# Fitting a minibinder to the strands of a YadA C-terminal domain

A row of β-strands offers a binder few deep pockets. At this site on the YadA C-terminal domain-containing protein of Histophilus somni, aromatic and aliphatic side chains lie among glycines and polar residues. The chemical problem was to cover that uneven surface without crowding it or stranding polar groups away from water.

Target sequence: MVNKNYVDGRNNELRTQLNNTDRNLRAGIAGANAAAGLTSVSMPGKSMLAISAAGYGGENAMAIGYSRMSDNGKIMLKFQGNRNSQGKMAGSVSIGYQW

Starting binder: DPNEDFGRSFLRKPRRMTRILDENPDDVVPTNITWEGDDVTVVVPPDATPAQRRVANRVAEVVRQ

Predicted complex (target, then binder):
Amino acid sequence: MVNKNYVDGRNNELRTQLNNTDRNLRAGIAGANAAAGLTSVSMPGKSMLAISAAGYGGENAMAIGYSRMSDNGKIMLKFQGNRNSQGKMAGSVSIGYQW
Amino acid sequence: DPNEDFGRSFLRKPRRMTRILDENPDDVVPTNITWEGDDVTVVVPPDATPAQRRVANRVAEVVRQ
């Protein structure tokens, strides 16, 4: 025979865990959106420092990025870090080649 | 002021990465490096040569430092 108070307690714990995970995932999406919104340098030999902010599902994030294009215009490096409203951080580096 | 030089601190790793690319221009391929915490993921084209993979991995090692 299952005790109702025990089952209700387990359900509340699961609901709390689900809500925490949901907020963390939404905040992660906000961070990815902020990173995707960062502008990039467009001229050979130049560098760009950019910031971006984004939201998703009630969560938000900010990203800071640096991009540089090589002197011959063929290679671009982009470096970014972001922080979201759940206090999590992520980053990426992208290397592009164009012709 | 000990922490007023945000630009130099933020740009240290990208500048090291840029030097690696400038020193190895023939072995640069499109590369994506991402991390969250200690997990670092490196993605290069599937047909990247061993030399191209080494350059991408050298850039990724700067992230870990």
């Amino acid at each position: 025979m299952v005790n109702k108070n025990y089952v209700d307690g387990r359900n509340n714990e699961l609901r709390t865990q689900l809500n925490n995970t949901d907020r963390n995932l939404r905040a992660g999406i906000a961070g990815a959106n902020a990173a995707a919104g960062l502008t990039s340098v467009s001229m050979p030999g130049k560098s760009m420092l950019a910031i971006s902010a984004a939201g998703y599902g009630g969560e938000n994030a900010m990203a800071i990025g640096y991009s540089r294009m090589s002197d011959n215009g063929k290679i671009m490096l982009k470096f970014q870090g972001n922080r979201n409203s759940q206090g999590k951080m992520a980053g990426s580096v992208s290397i592009g080649y164009q012709w | 002021d000990p922490n007023e030089d945000f630009g130099r601190s933020f740009l240290r790793k990208p500048r090291r990465m840029t030097r690696i690319l400038d020193e190895n221009p023939d072995d640069v391929v499109p590369t994506n490096i991402t991390w969250e915490g200690d997990d670092v993921t490196v993605v290069v084209p599937p047909d990247a040569t061993p030399a191209q993979r080494r350059v991408a991995n050298r850039v990724a090692e700067v992230v870990r430092q």

The 65-residue binder laid its first helix across target residues including I64, Y66, L77 and F79. Its first strand paired with the target's backbone at G91, V93 and I95, and its second helix touched target I95. Each variant was built on, and compared with, the best design so far. All structures and binding effects described here were computed, not measured.

## 1. L11I

L11I, in the binder's first helix, was predicted to destabilize the complex. Leucine had rested against target Y66, whereas isoleucine found no lasting partner. Branching closer to the backbone may have cost it the reach it needed, and L11 stayed.

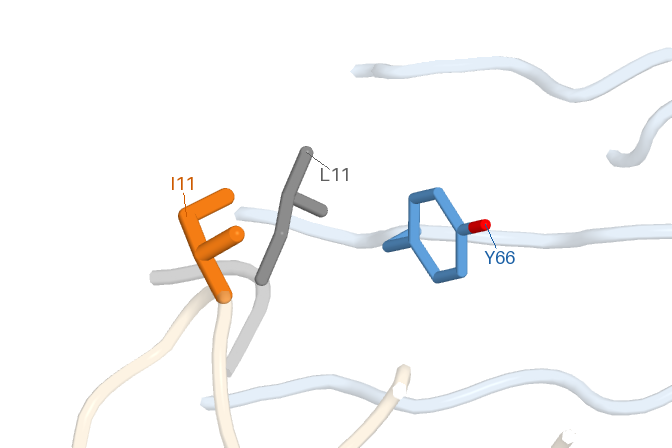
L11I beside target Y66, with the old side chain in gray, the new one in orange and target residues in blue. Throughout, dashed lines are the polar contacts of just the one model drawn; a bond that most other predictions lack is treated as absent in the text.

## 2. M17F/T31I

Together, M17F and T31I were predicted to destabilize the complex severely, and the variant could not be placed reliably. Binder M17 had lain against target L77, F79 and V93, while T31 in the strand had paired with target I95. A rigid ring may have been too bulky at position 17, but either substitution could have been responsible. Both were dropped.

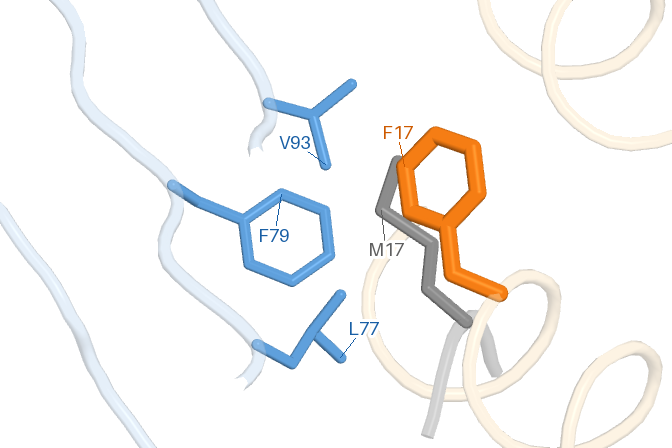
M17F with target L77, F79 and V93.

## 3. P25E/N32E

P25E/N32E was also predicted to be strongly destabilizing, with no trustworthy binding geometry. The binder's loop residue P25 had only grazed target I75, and N32 had scarcely reached target V93 and S94. Such faint contacts did not explain the result, though losing proline may have loosened the loop. The starting design remained the best so far.

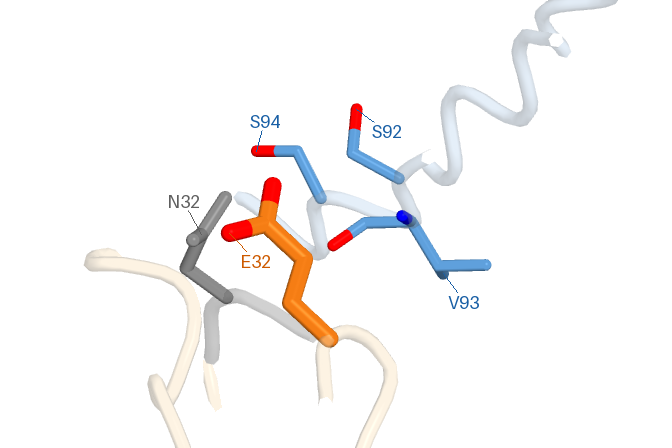
N32E near target S92, V93 and S94, with the variant laid onto the earlier design's pose.

## 4. D22N/E36I

The predicted effect of D22N/E36I was to destabilize the complex. Binder D22 and E36 had been at the fringes of target R68 and M89, respectively, and neither replacement held a contact. Binder N32 gained a hydrogen bond to target S94, but the first helix lost packing on target I64, G65 and R68. Removing a negative charge near the arginine may have contributed. The pair was discarded.

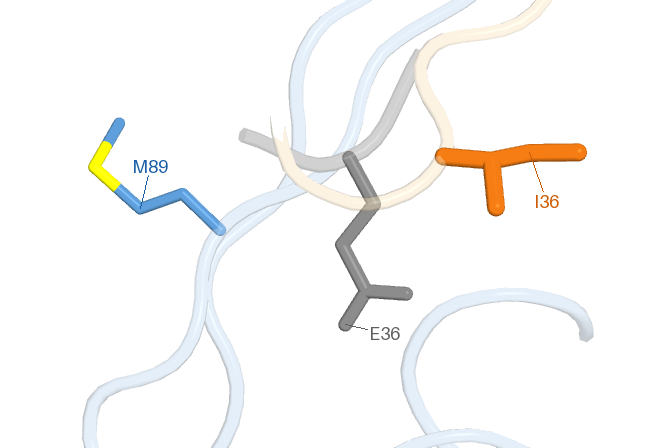
E36I near target M89.

## 5. W35F

W35F, in the binder's strand, was predicted to stabilize the complex. Phenylalanine kept tryptophan's packing on target F79, G91 and S92 and its backbone hydrogen bond with G91. It gave up target V93, and binder P30 and T34 lost contacts too.

The gain therefore probably reflected a better fit. Glycine leaves a hollow on a sheet's surface, and the smaller ring may have settled more easily over target G91. This variant became the best design so far.

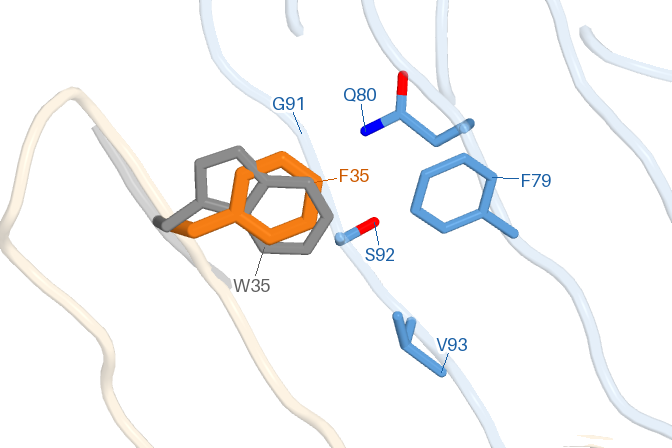
W35F with target F79, Q80, G91, S92 and V93.

## 6. N32E

On its own, N32E was predicted to destabilize the complex. The glutamate in the binder's strand still brushed target V93 but no longer approached S94, while binder F10 picked up target Y66. These small shifts gave no clear explanation, and asparagine was retained.

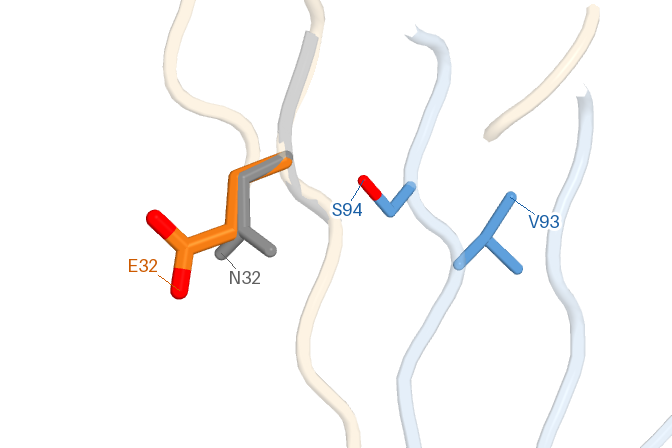
N32E beside target V93 and S94.

## 7. T31Q

T31Q brought a large predicted destabilization of the complex. Yet glutamine, like threonine, packed against target I95 and formed a backbone hydrogen bond with it, so the contacts did not account for the loss. Threonine is compact and favors β-strands, and a long, flexible replacement may have supported the binder's strand less well. T31 stayed.

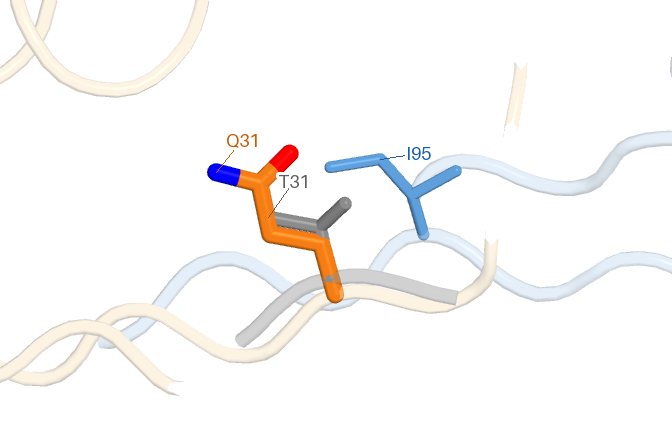
T31Q against target I95.

## 8. P14A/N32D

P14A/N32D was predicted to leave the stability of the complex about the same. In the binder's first helix, alanine kept proline's contact with target Y66 but lost F79. In the strand, aspartate formed a hydrogen bond with target S94.

Binder F6 and F10 extended their packing, while L11 lost target Y66 and M17 lost target L77. Gains and losses may have cancelled, and neither substitution was carried forward from this variant.

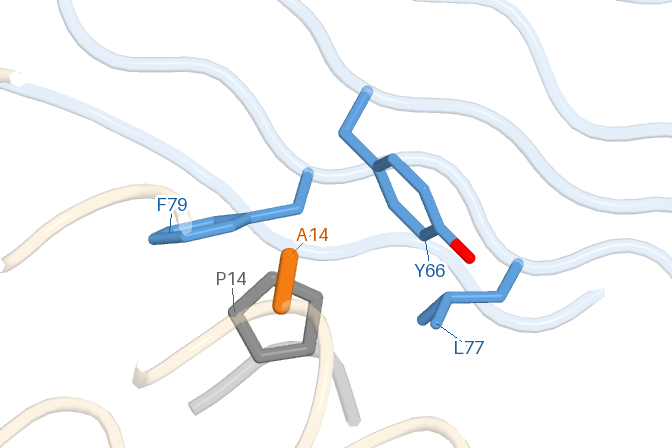
P14A with target Y66, L77 and F79.

## 9. E36R/V63L

The combination E36R/V63L was predicted to destabilize the complex sharply. Arginine at binder position 36 stayed as marginal to target M89 as glutamate had been. Leucine in the second helix turned a glancing contact with target V93 into real packing. Nothing in these contacts explained the setback, although charge reversal or crowding could have played a part. Both substitutions were set aside.

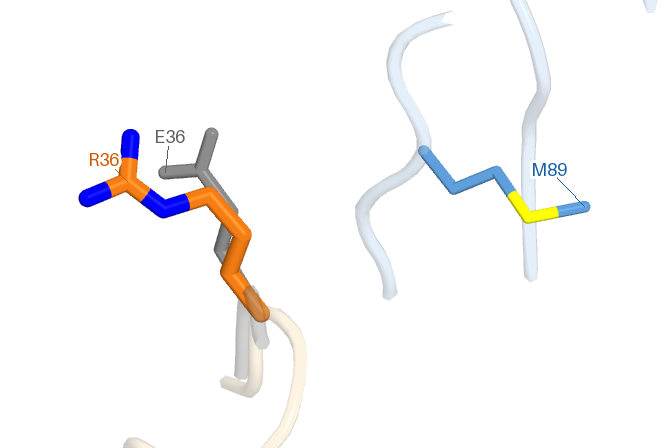
E36R near target M89.

## 10. M17W/P25V

For M17W/P25V, the prediction was a heavily destabilized complex with no dependable pose. As in variant 2, a large aromatic had replaced the binder methionine lying against target L77, F79 and V93. As in variant 3, the loop had lost its proline. Either could have been at fault, and the W35F design remained the best so far.

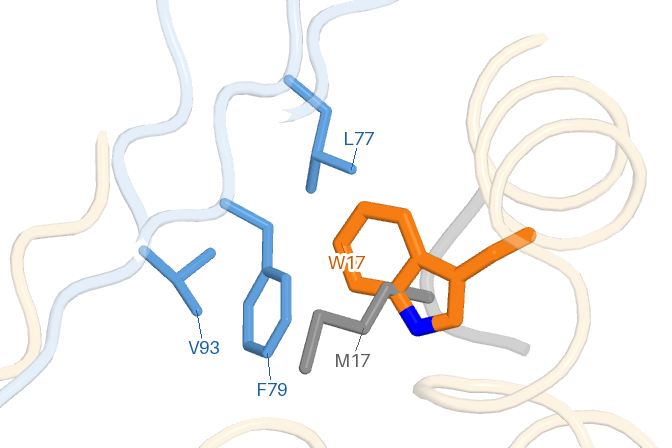
M17W with target L77, F79 and V93, the variant laid onto the earlier design's pose.

## 11. P14A/T18D

P14A/T18D, both in the binder's first helix, was predicted to stabilize the complex. T18 had simply packed against target R68. Aspartate formed a salt bridge with that arginine, hydrogen-bonded to target Y66 and packed against both. A14 again kept target Y66 and lost F79, which binder K13 now reached. Binder F10 gained packing, while L11 and V59 lost some.

A carboxylate suits a neighboring arginine and tyrosine hydroxyl, making D18 a plausible source of the gain. However, alanine also favors helices more than proline does, and neither substitution was tested alone. Both entered the best design so far.

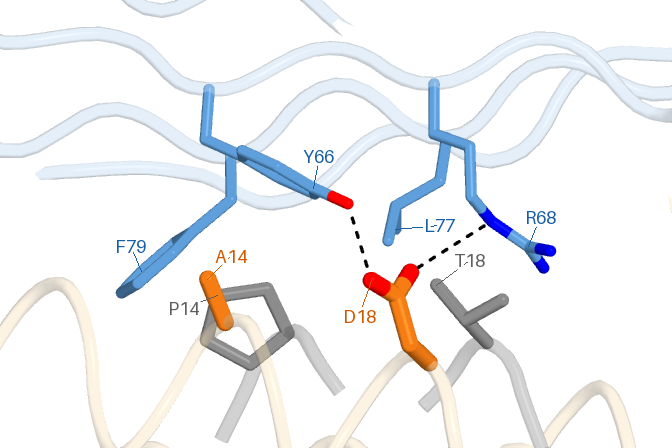
T18D and P14A with target Y66, R68, L77 and F79.

## 12. F10Y/G37A

F10Y/G37A was predicted to make the complex less stable. Binder F10 had spread across target I64, G65, Y66, F79 and Q80. Tyrosine added hydrogen bonds to the backbone of Y66 and F79 but lost the packing on G65 and Q80. In the binder's loop, A37 remained as peripheral to target M89 as glycine had been.

The new bonds may not have repaid the cost of burying a hydroxyl, or the loop may have needed glycine's flexibility. Neither change was kept.

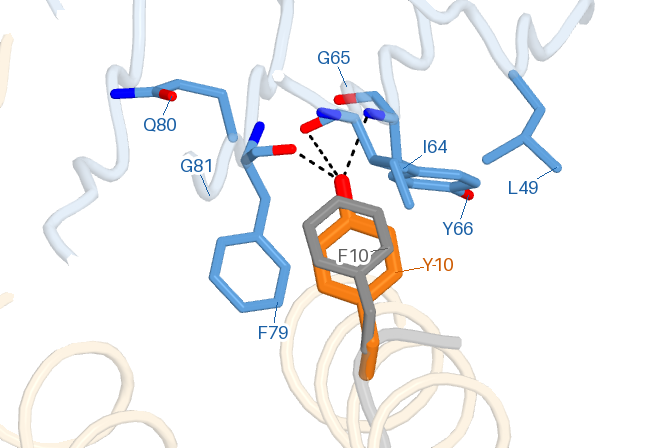
F10Y among target L49, I64, G65, Y66, F79, Q80 and G81.

## 13. F35Q

Substituting glutamine at binder position 35, F35Q, was predicted to destabilize the complex. The backbone hydrogen bond with target G91 survived, but the ring's packing on target F79, A90, G91 and S92 disappeared. A flexible polar side chain was apparently a poor cover for this patch, so phenylalanine stayed.

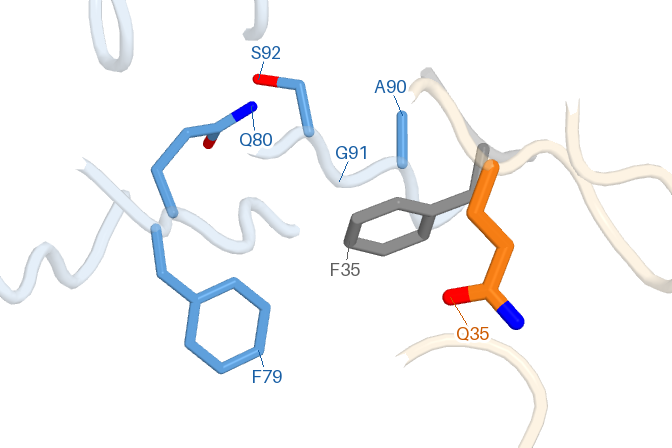
F35Q with target F79, Q80, A90, G91 and S92.

## 14. E4L/M17I

With E4L/M17I, the complex was predicted to become more stable. Binder position 4 made no persistent target contact before or after. Isoleucine at 17 kept target L77 and F79 but let go of V93. Further along the helix, binder F6 gained target N82 and R83 and F10 gained target G81, while V28 in the loop lost target I75.

A compact side chain at 17 may have let the helix settle better, though an indirect effect of L4 could not be excluded. The variant became the best design so far.

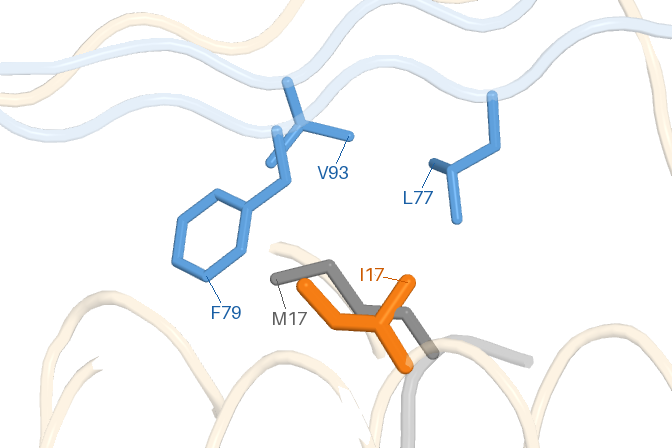
M17I with target L77, F79 and V93.

## 15. F6I/F10M

F6I/F10M was predicted to destabilize the complex greatly. Binder position 6 lost target I64, G81, N82 and R83, keeping only M89. Position 10 lost target I64, G65, Y66 and G81, keeping F79 and Q80. Binder L11, A14 and D18 also shed packing, although V28, V59 and V63 gained some.

Both replacements were hydrophobic, which suggested that broad, flat rings mattered here, although their separate contributions were unresolved. Both phenylalanines were retained.

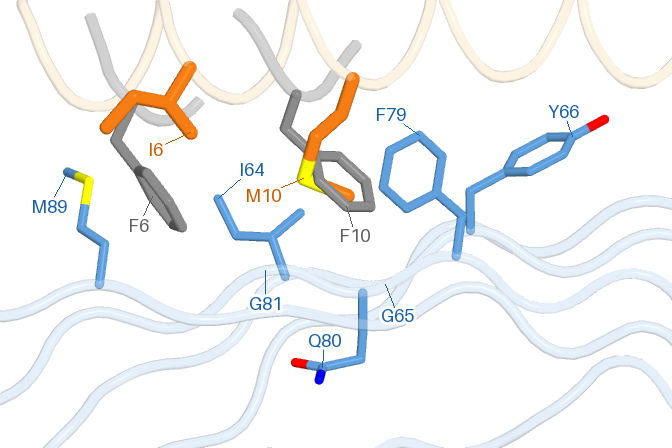
F10M and F6I with target I64, G65, Y66, F79, Q80, G81 and M89.

## 16. F35T

The prediction for F35T was a destabilized complex. Threonine kept the backbone pairing with target G91 and added a side-chain hydrogen bond to that residue's backbone, but reproduced none of the ring's packing. Binder E36 also lost target A90, and G37 lost its backbone bond with target M89. The added polar contact seemed a poor trade, and F35 remained.

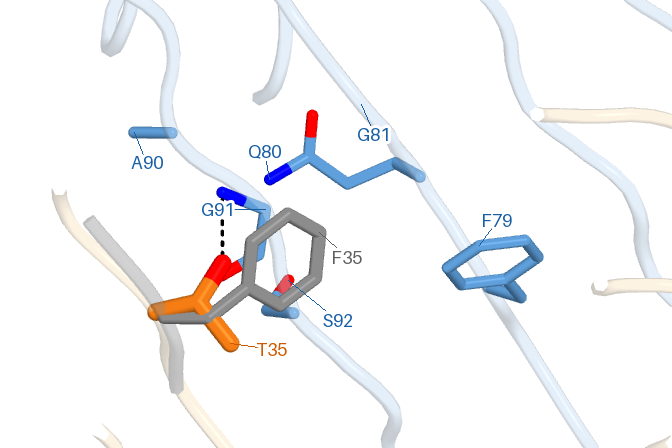
F35T with target F79, Q80, G81, A90, G91 and S92.

## 17. L21S/T31M

A large predicted destabilization followed L21S/T31M. Leucine in the binder's first helix had packed against target L77 and I95, whereas serine only skimmed target R68 and L77. M31 preserved threonine's contacts with target I95, but binder I33 lost its packing on target V93, and V63 lost target F79.

Serine probably left a hydrophobic gap. Still, variant 7 had shown that replacing T31 alone could be costly with its contacts intact, so either change might have dominated. Both were rejected.

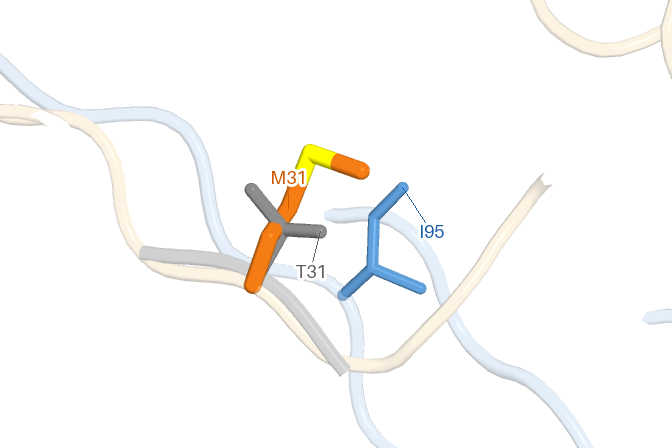
T31M against target I95.

## 18. F35L

F35L, too, was predicted to destabilize the complex. Leucine held the backbone bond with target G91 but lost the packing on target F79, A90, G91 and S92. Binder E36, G37 and V63 also lost contacts. Since tryptophan and phenylalanine had covered this patch while glutamine, threonine and leucine had not, it appeared to call for a ring as well as hydrophobicity. F35 was kept.

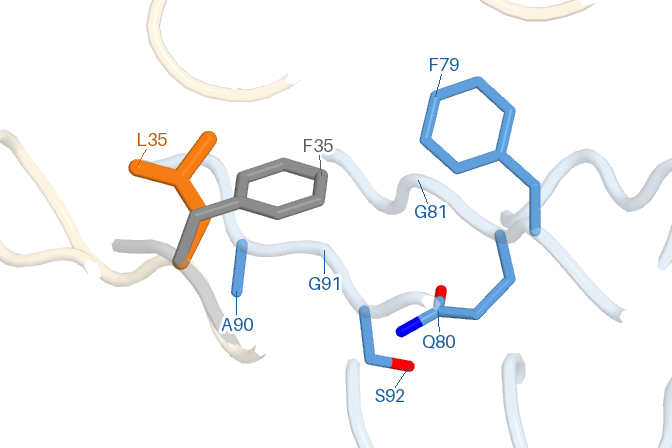
F35L with target F79, Q80, G81, A90, G91 and S92.

## 19. I33F

I33F was predicted to destabilize the complex, and the binder's strand shifted register. Isoleucine had paired with and packed against target V93, whereas phenylalanine paired with G91 and packed on G91 and S92. Binder T31 now paired with target V93 and F35 reached target M89, while K13, A14 and I17 lost contacts.

The new ring may have taken over the glycine hollow, pulling the binder out of alignment. Isoleucine stayed.

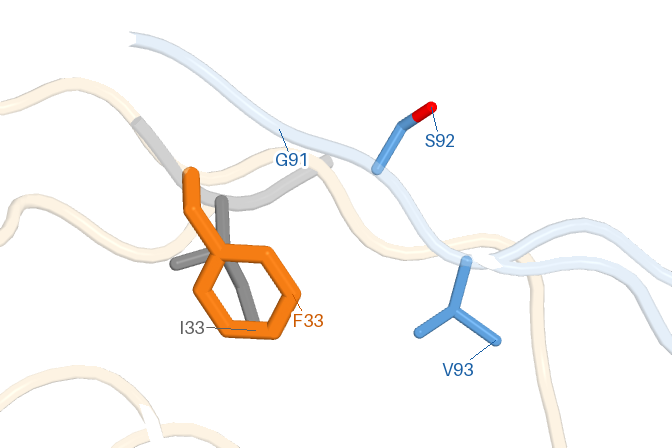
I33F with target G91, S92 and V93, the old binder laid onto the new pose.

## The resulting design

The best design overall was variant 14, which carried E4L/P14A/M17I/T18D/W35F. Its complex was predicted to be far more stable than the starting one, and its interface was modelled with confidence.

Final binder: DPNLDFGRSFLRKARRIDRILDENPDDVVPTNITFEGDDVTVVVPPDATPAQRRVANRVAEVVRQ

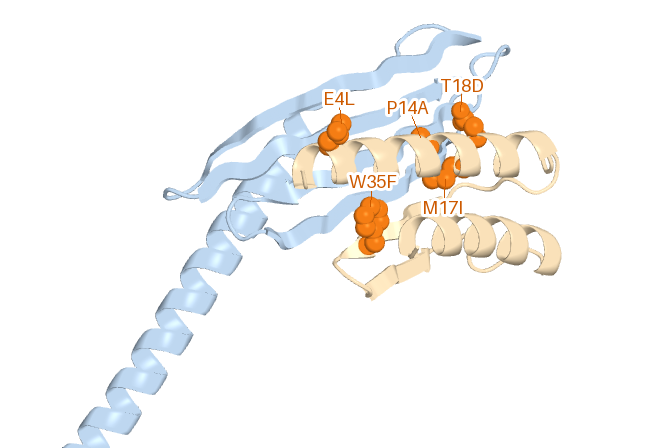
The whole final complex, with the target in pale blue, the binder in pale orange and the side chains that differ from the start as orange spheres.

## What this target wants from a binder

The predictions favored flat rings over the target's glycines. Binder F6 and F10 covered the region around target I64, G65 and G81, and F35 lay over G91 beside F79. The evidence was clearest at 35, where phenylalanine outperformed tryptophan, leucine, glutamine and threonine.

Along the rest of the first helix, the favored design had leucine at 11, alanine at 14, and aliphatic I17 and L21 against target L77. It met target R68 with salt bridges from D18 and D22. Apart from L11, these preferences rested on paired substitutions and were less certain.

In the binder's strand, the predictions favored compact, β-branched T31 and I33 opposite target I95 and V93, with backbone pairing continuing through F35 and G37 to target G91 and M89. They argued against glutamine at 31, glutamate at 32 and a ring at 33. More tentatively, they disfavored large aromatics at 17, serine at 21 and losing P25. At positions 10 and 35, variants that traded ring packing for extra hydrogen bonds were predicted to form less stable complexes.